Editing a nanobody against cytochrome b-c1 complex subunit 7

The starting design is a nanobody that sits across the helices and loops of an arthropod cytochrome b-c1 complex subunit 7. All structures and outcomes here, however plausible, are computed rather than measured. Numbering is sequential along each chain.

Target: MAFRQFVQKYVATKGVKRWFFNRMAYNQYGLYRDDLFYETPEVQEAVRRLPQEIQDARVYRIQRAFQLSISQSVLPKEEWTKFEDDLSNHYLQPYIDEVKREKKEKDLWAKMH

Starting nanobody: QVQLVETGGGLVQAGGSLRLSCVASGGSFNPFFQGWFRQAPGKERDFVAGIMVIGNKTYYQDSVKGRFTISRDNAKNTVYLQMNSLKPEDTAVYYCKANVVRLGGDISIGPVWGRGTLVTVSS

A model of the two together, with the target as the first chain:
């Protein structure tokens, strides 16, 4: 079991993640991976909890991607989201995880009462 | 590989309504933007309505705001344009567009467009 977990971790290296990143195209619109979550109730709540500066930056990036989409263009290449910046900026995931954990606890409590 | 097909166009009298549908098929479909554009004869293709699937926010050209409604059905990979209170100036070929997140070895990075559906509004 530990050996298999090590192999899976090794295969999912930074080089493999970079390869996938370069094929997904969202970076050309200045987006981060965490911008791409669909708006479920949990995601909506997670976004509401973000620090205001991060919320504002997210709104800006999405609006910019919208403008690029309607003008049928992409950002200049020097402005594309960089892999290292994206990898280090999974800003929404921790909030999503917390919201989901709270929902499980709420559901368990409701079943007890 | 992904193809978008518009349906629901046709001839309608001013004040009438139409509902356009855009169905995606032929591969993995992971859009972050879906929208409708239109092109009247002799004019450039113009934005009509769009939905940023990320952020779940809709946008409308000012001339259609309040009359047109864009919506999505994730389960069917379909986007709709409900067009109410139609005017002769709404006459155009309507095109569906999607900007998708590519997965795997797809070398095409551009948006996906439909072939268009004609909407004619008579007075």
């Amino acid at each position: 079991m530990a050996f298999r977990q090590f192999v899976q971790k090794y295969v999912a290296t930074k080089g493999v993640k970079r390869w996938f990143f370069n094929r997904m195209a969202y970076n050309q619109y200045g987006l981060y991976r965490d911008d791409l979550f669909y708006e479920t109730p949990e995601v909506q709540e997670a976004v509401r909890r973000l620090p205001q500066e991060i919320q504002d930056a997210r709104v800006y990036r999405i609006q910019r991607a919208f403008q690029l989409s309607i003008s049928q263009s992409v950002l200049p290449k020097e402005e594309w989201t960089k892999f290292e910046d994206d990898l280090s900026n999974h800003y929404l995931q921790p909030y999503i995880d917390e919201v989901k954990r709270e929902k499980k606890e709420k559901d368990l409590w409701a079943k007890m009462h | 590989q992904v193809q978008l097909v518009e349906t629901g166009g046709g001839l309608v009298q001013a004040g009438g309504s139409l509902r356009l549908s855009c169905v995606a098929s032929g591969g993995s479909f992971n859009p972050f933007f879906q929208g409708w554009f239109r092109q009247a004869p002799g004019k450039e293709r113009d934005f009509v309505a769009g939905i940023m699937v990320i952020g779940n926010k809709t946008y409308y050209q000012d001339s259609v705001k309040g009359r047109f409604t864009i919506s999505r059905d994730n389960a069917k990979n379909t986007v709709y344009l409900q067009m109410n209170s139609l005017k002769p100036e709404d006459t155009a070929v309507y095109y569906c567009k999607a900007n998708v997140v590519r997965l795997g070895g797809d070398i095409s990075i551009g948006p996906v467009w439909g072939r268009g559906t004609l909407v004619t509004v008579s007075s």

The binder's Phe33, Phe47, Met52 and Tyr59 gather around Phe66 on a target helix, while its Lys97 and Asn99 hydrogen-bond to target Ser69. Binder Phe32, Ile54 and Val101 share a second hydrophobic patch around target Leu36, and the backbone of binder Pro31 bonds to target Tyr38.

Problem 1. How does I54L + V101F + L103I, in CDR2 and CDR3, compare with the start?

Solution. It ranks worse. Binder Ile54 lay against target Leu31, Asp35, Leu36 and Ile62, and binder Val101 against Met24 and Leu36; binder Leu103 only grazed Met24. Reshaped side chains may fit these surfaces poorly, but the variant has no reliable pose to check.

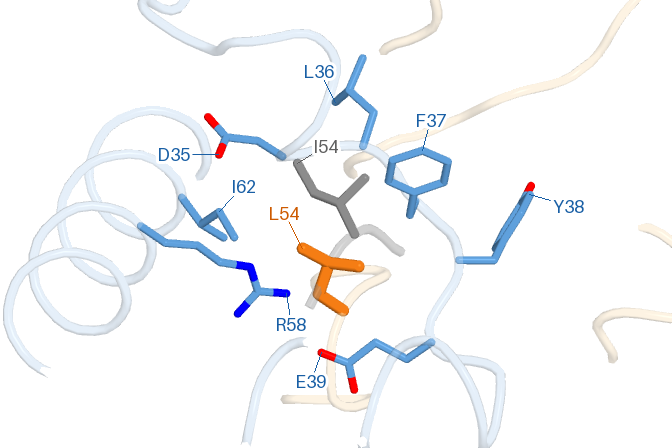
I54L near target Asp35, Leu36 and Ile62, with the old side chain gray, the new one orange and target residues blue. Here and below, any dashes link polar atoms that lie close in one sampled model; the discussion ignores those that don't recur across predictions.

Problem 2. What comes of Y59R + G105V + I109F, in CDR2 and CDR3?

Solution. The modelled interaction gets much stronger, and this becomes the running best. Binder Arg59 keeps the tyrosine's contact with target Phe66, reaches Ile70 and hydrogen-bonds to Gln67, plausibly because it pairs a long nonpolar stem with a polar tip. Binder Phe109 newly meets target Arg23, while position 105 stays unengaged. The credit cannot be divided.

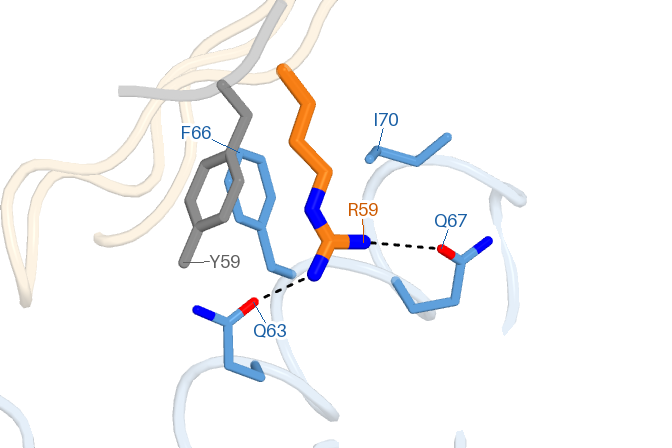
Y59R beside target Phe66, Gln67 and Ile70.

Problem 3. How does F33V + M52S, in CDR1 and CDR2, fare?

Solution. It underperforms the running best in silico. Binder Val33 still touches target Phe66 and Ser69, but binder Ser52 keeps only Phe66, giving up Ala65. The binder's Pro31 also loses its bond to target Tyr38. Smaller side chains probably cover the helix less fully.

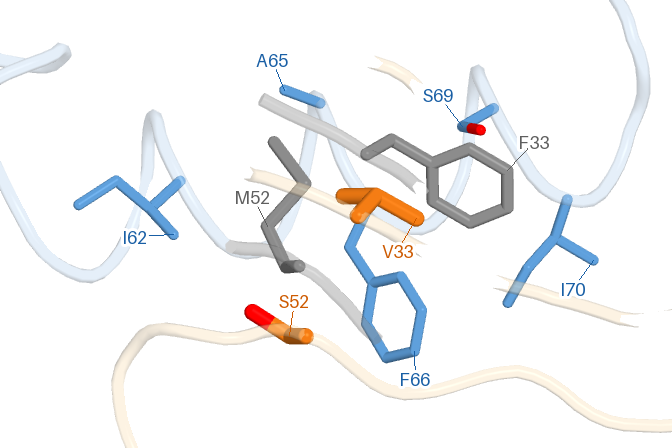
F33V + M52S facing target Ala65, Phe66 and Ser69.

Problem 4. What follows from G50T + R102S + V105L, in CDR2 and CDR3?

Solution. The variant ranks far worse. Binder Thr50 presses on target Phe66 and Ile70, where glycine hardly reached, and the pose shifts. Binder Ser102 loses arginine's packing and backbone bond with target Met24, while binder Leu105 merely brushes Arg23. Crowding at the helix or release of CDR3 could be responsible.

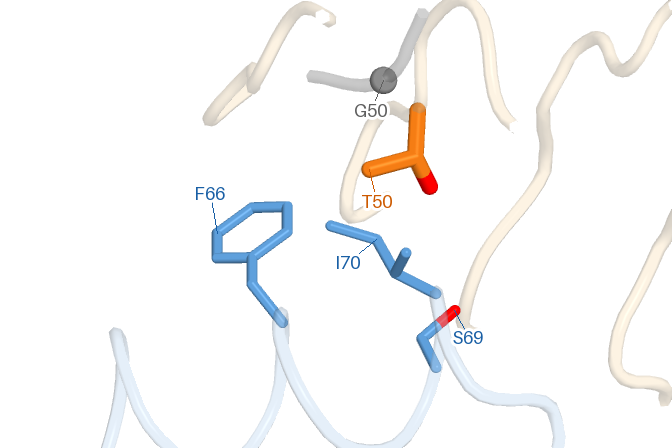
G50T near target Phe66, Ser69 and Ile70.

Problem 5. Where does N30Y + S108D, in CDR1 and CDR3, land?

Solution. It outperforms the running best in silico and replaces it. Binder Asn30 only skimmed target Tyr38, whereas Tyr30 rests on Leu36 and Tyr38 and hydrogen-bonds to the Leu36 backbone. A ring with a hydroxyl seems suited to this mixed surface. Position 108 makes no lasting contact either way, though its edit may still contribute.

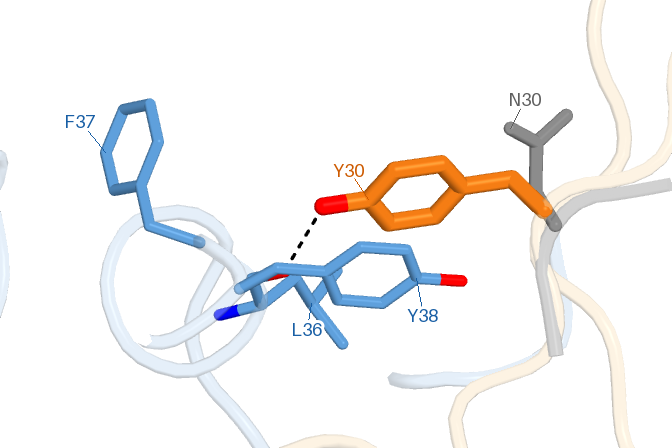
N30Y beside target Leu36, Phe37 and Tyr38.

Problem 6. What is the effect of F33D + F109S, in CDR1 and CDR3?

Solution. The modelled interaction gets much weaker. Binder Asp33 hydrogen-bonds to target Ser69 but abandons the ring's packing on Phe66. Binder Ser109 lets go of target Arg23 and Gln28. The new bond apparently cannot repay the lost nonpolar contact.

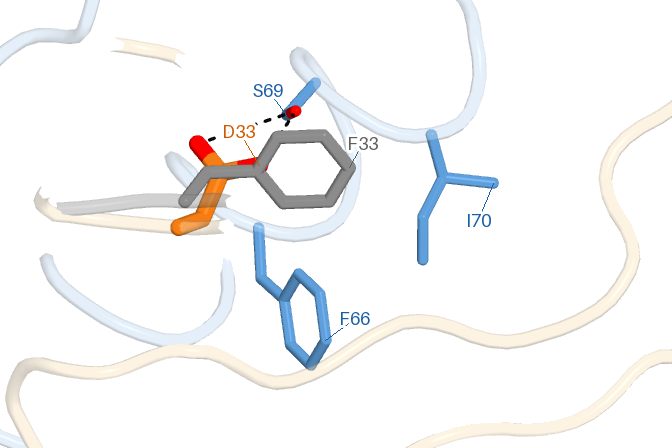
F33D facing target Phe66 and Ser69.

Problem 7. How does the CDR2 pair G50S + R59K perform?

Solution. It ranks far worse and yields no dependable pose. Binder Gly50 sat at the edge of target Phe66, perhaps with little room for a side chain. Lysine keeps binder Arg59's charge but lacks its flat guanidinium, so it may not reproduce the hold on target Phe66, Gln67 and Ile70.

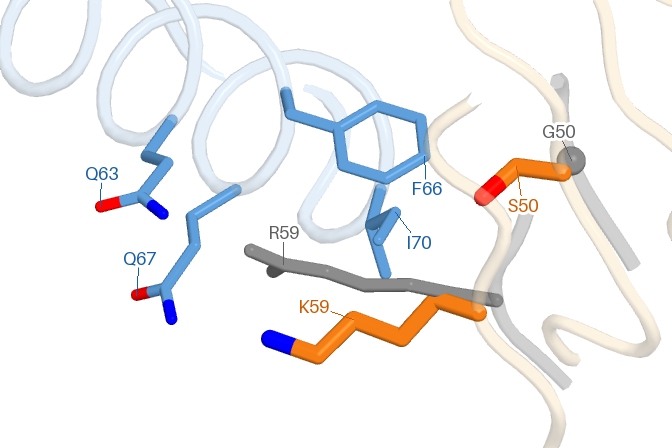
G50S + R59K near target Phe66, Gln67 and Ile70.

Problem 8. What happens with G55P + I107W, in CDR2 and CDR3?

Solution. It underperforms badly in silico. Binder Pro55 settles on target Glu39, which glycine only brushed, and binder Trp107 extends isoleucine's Arg23 contact to Phe20 and Met24. However, binder Pro31 and Val53 lose their links to target Tyr38. Proline's rigidity or tryptophan's bulk may disturb the existing fit.

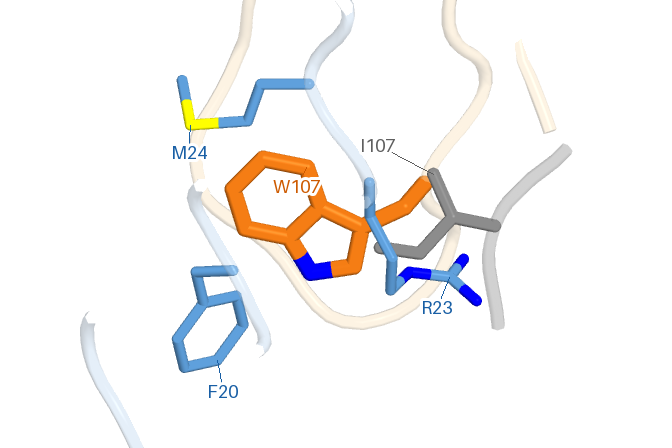
I107W beside target Phe20, Arg23 and Met24.

Problem 9. How does G55S + F109I, in CDR2 and CDR3, compare?

Solution. The modelled interaction gets stronger, and both edits are carried forward. Binder Ser55, like glycine, makes only glancing contact. The restored Ile109 keeps target Arg23 but drops Gln28. Although some contacts elsewhere fade, the backbones of binder Gly104 and Asp106 now bond to target Arg23, and that of binder Arg45 to Gln72. CDR3 may be seating better.

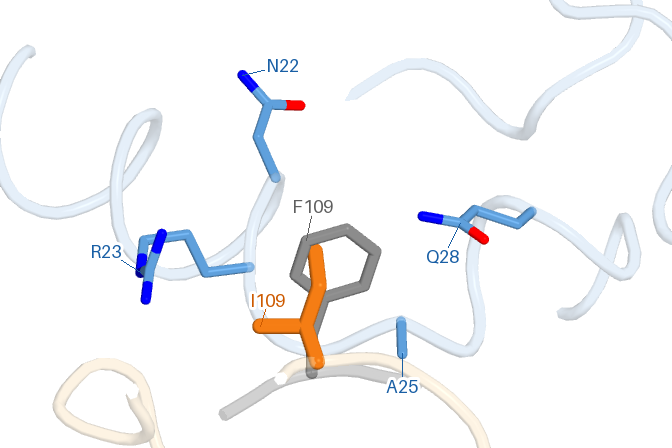
F109I near target Arg23 and Gln28.

Problem 10. What does V53K + N99F, in CDR2 and CDR3, do?

Solution. It ranks far worse. Binder Lys53 lies on target Tyr38 as valine did. Binder Phe99 retains target Tyr29 but cannot make asparagine's hydrogen bond to Ser69. The pose moves, and binder Phe32 leaves target Tyr26 and Tyr29, suggesting that the small polar side chain helped position the nanobody.

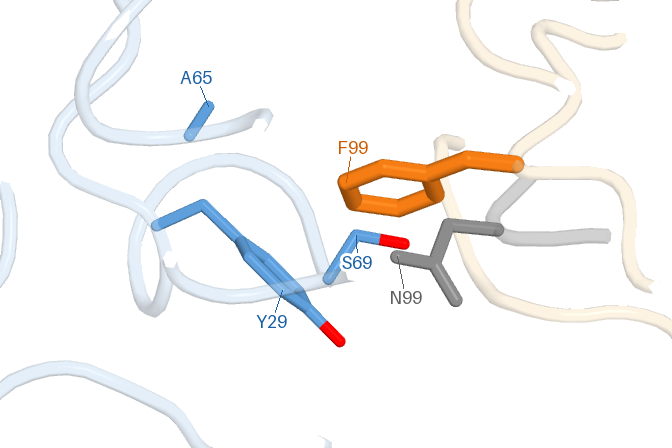
N99F near target Tyr29 and Ser69.

Problem 11. How does the CDR2 pair I51L + M52E fare?

Solution. It ranks about level, so the running best stays. Position 51 scarcely reaches target Phe66 before or after. Binder Glu52 loses methionine's contact with target Ala65 but keeps Ile62 and Phe66, perhaps through its methylene groups. A new backbone bond between binder Ile54 and target Glu39 may offset losses.

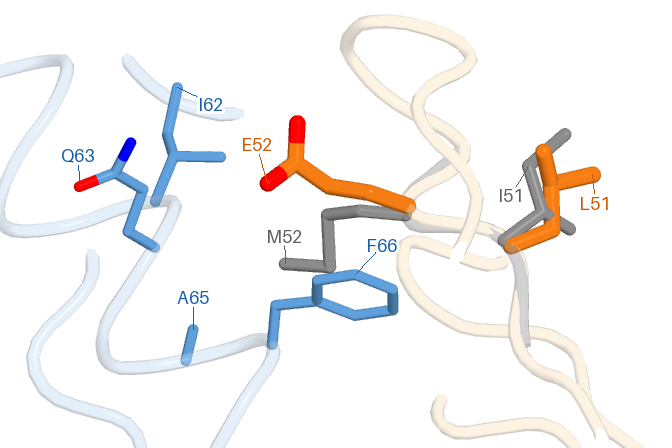
I51L + M52E facing target Ile62, Ala65 and Phe66.

Problem 12. What comes of the CDR1 pair Y30T + F32I?

Solution. The modelled interaction weakens sharply, with no trustworthy pose. Binder Tyr30 covered target Leu36 and Tyr38, and binder Phe32 spanned Tyr26, Tyr29, Leu31 and Leu36. Short branched side chains probably cannot reach across so much surface.

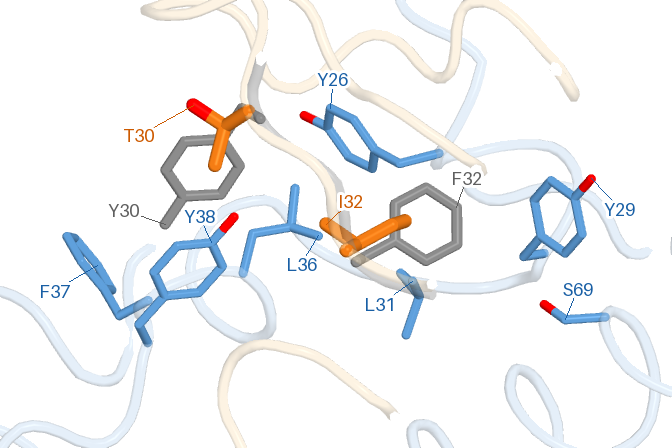
Y30T + F32I laid onto the earlier design's pose, near target Tyr29, Leu36 and Tyr38.

Problem 13. Where does the CDR2 pair I54Y + T58D land?

Solution. It underperforms by a wide margin in silico. Binder Tyr54 keeps target Leu36 and Tyr38, trades Ile62 for Phe37 and forms a backbone bond with Glu39. Position 58 remains peripheral. Binder Tyr30 loses its hold on target Leu36 and Tyr38, so the two tyrosines may compete for one patch.

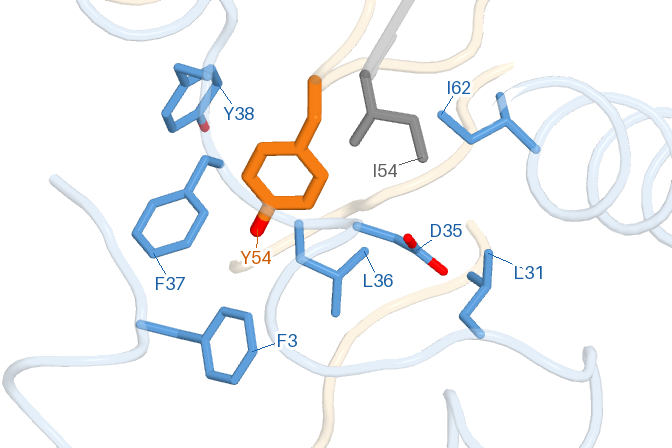
I54Y beside target Leu36, Phe37, Tyr38 and Ile62.

Problem 14. What is the effect of F33V + M52N + R102Q, one edit per CDR?

Solution. It ranks far worse, and its pose is uncertain. Binder Phe33 and Met52 covered target Phe66, and binder Arg102 lay along Met24. All the replacements are shorter, which may loosen both sites. Since Glu52 was tolerated, polarity alone at that position is an unlikely explanation.

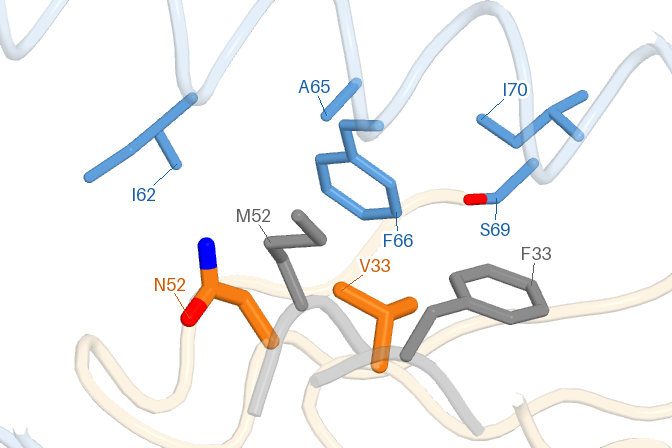
F33V + M52N laid onto the earlier design's pose, near target Ile62, Phe66 and Ser69.

Problem 15. How does Y30I + G50E + N99I, one edit per CDR, perform?

Solution. The modelled interaction becomes far weaker. Binder Ile30 gives up target Leu36 and Tyr38. Binder Ile99 only grazes target Tyr29 and Ser69, and binder Glu50, replacing a barely engaged glycine, now hydrogen-bonds to Ser69. The pose shifts, so the substitute bond may demand a different placement.

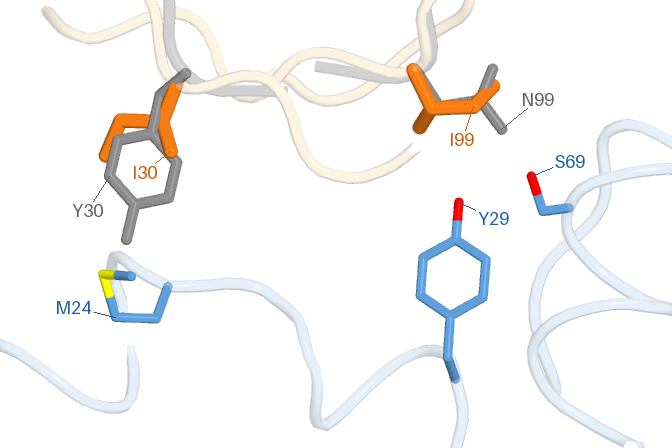
Y30I + N99I with the old binder laid onto the new pose, near target Tyr29 and Ser69.

Problem 16. What happens with the CDR2 pair I54L + R59H?

Solution. It underperforms heavily in silico and finds no convincing pose. Leucine branches differently from binder Ile54, which fitted against target Leu36, Tyr38 and Ile62. Histidine lacks the reach of binder Arg59 toward target Gln67 and Ile70. Either could matter.

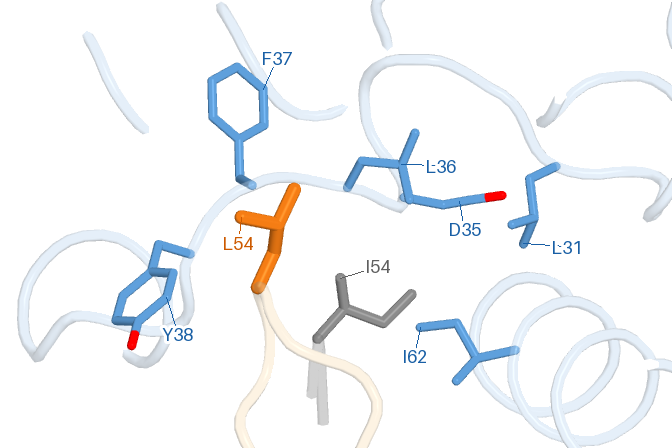
I54L near target Leu36, Tyr38 and Ile62.

Problem 17. How does Y30S + I54R + G110Y, one edit per CDR, compare?

Solution. It ranks far worse, without a reliable pose. Binder Tyr30 and Ile54 both covered target Leu36 and Tyr38; serine removes a ring there, and arginine brings charge to a largely nonpolar patch, both plausible costs. Binder Gly110 had no lasting contact, so contacts cannot explain that edit's role.

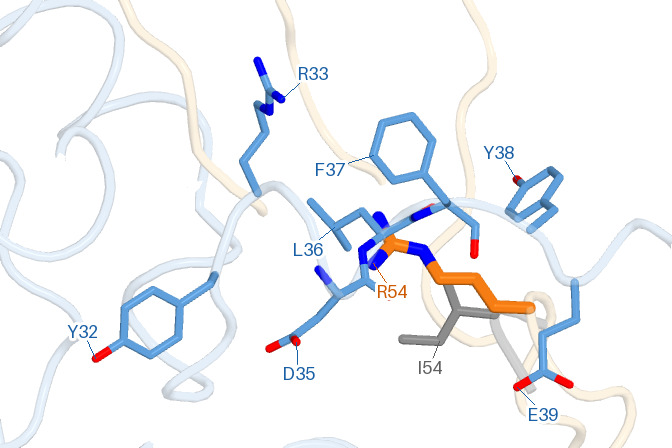
I54R laid onto the earlier design's pose, near target Asp35, Leu36 and Tyr38.

Problem 18. What follows from R59P + V101L + R102L, in CDR2 and CDR3?

Solution. The modelled interaction gets much weaker, and no pose is well supported. Proline cannot supply binder Arg59's side-chain bond to target Gln67. Leucine may crowd binder Val101's place against target Met24, Tyr26 and Leu36, or fit Met24 less well than binder Arg102.

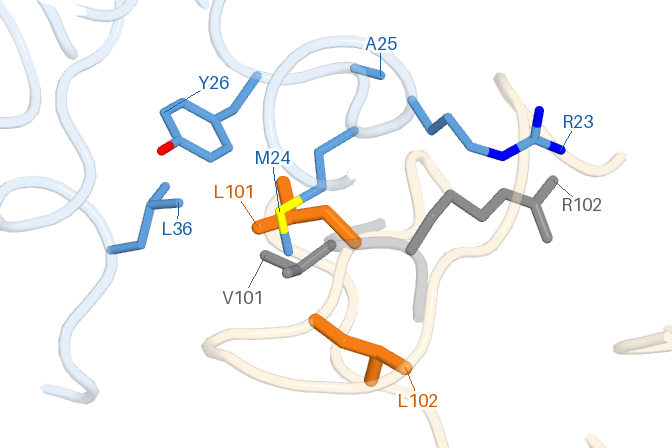
V101L + R102L near target Met24, Tyr26 and Leu36.

The best design overall comes from trial 9. It carries N30Y + G55S + Y59R + G105V + S108D, has a confidently predicted interface and ranks far better than the start.

Best design: QVQLVETGGGLVQAGGSLRLSCVASGGSFYPFFQGWFRQAPGKERDFVAGIMVISNKTRYQDSVKGRFTISRDNAKNTVYLQMNSLKPEDTAVYYCKANVVRLGVDIDIGPVWGRGTLVTVSS

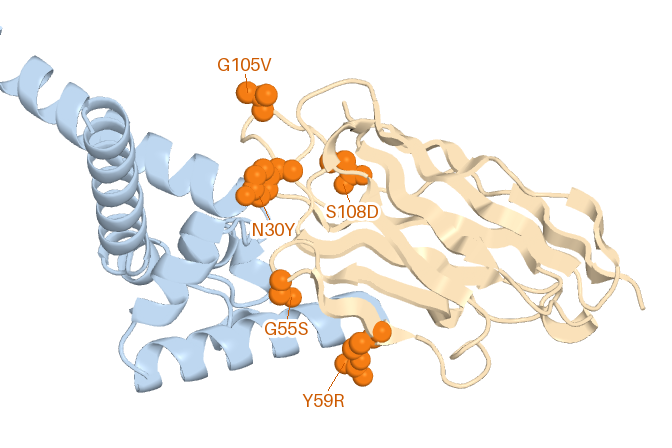
The whole final complex, target pale blue and binder pale orange, with side chains that differ from the start as orange spheres.

Edits always came in groups, so preferences at single positions are inferences. Around target Tyr29, Leu36 and Tyr38, the predictions favor aromatic rings at binder positions 30 and 32, isoleucine at 54 and a compact valine at 101. On the target helix bearing Phe66, they favor binder Phe33, a long side chain such as methionine or glutamate at 52, Arg59 reaching target Gln67, and Asn99 bonding to target Ser69. Near target Arg23 and Met24, they favor binder Arg102, a nonpolar residue at 109 and a CDR3 backbone placed to hydrogen-bond.

The predictions argue against adding a side chain at binder position 50, shrinking the CDR1 rings, making position 99 nonpolar, or replacing Ile54 or Arg59 even with close relatives. They also disfavor new contacts that come at the expense of the binder's hold on target Leu36 and Tyr38 through CDR1.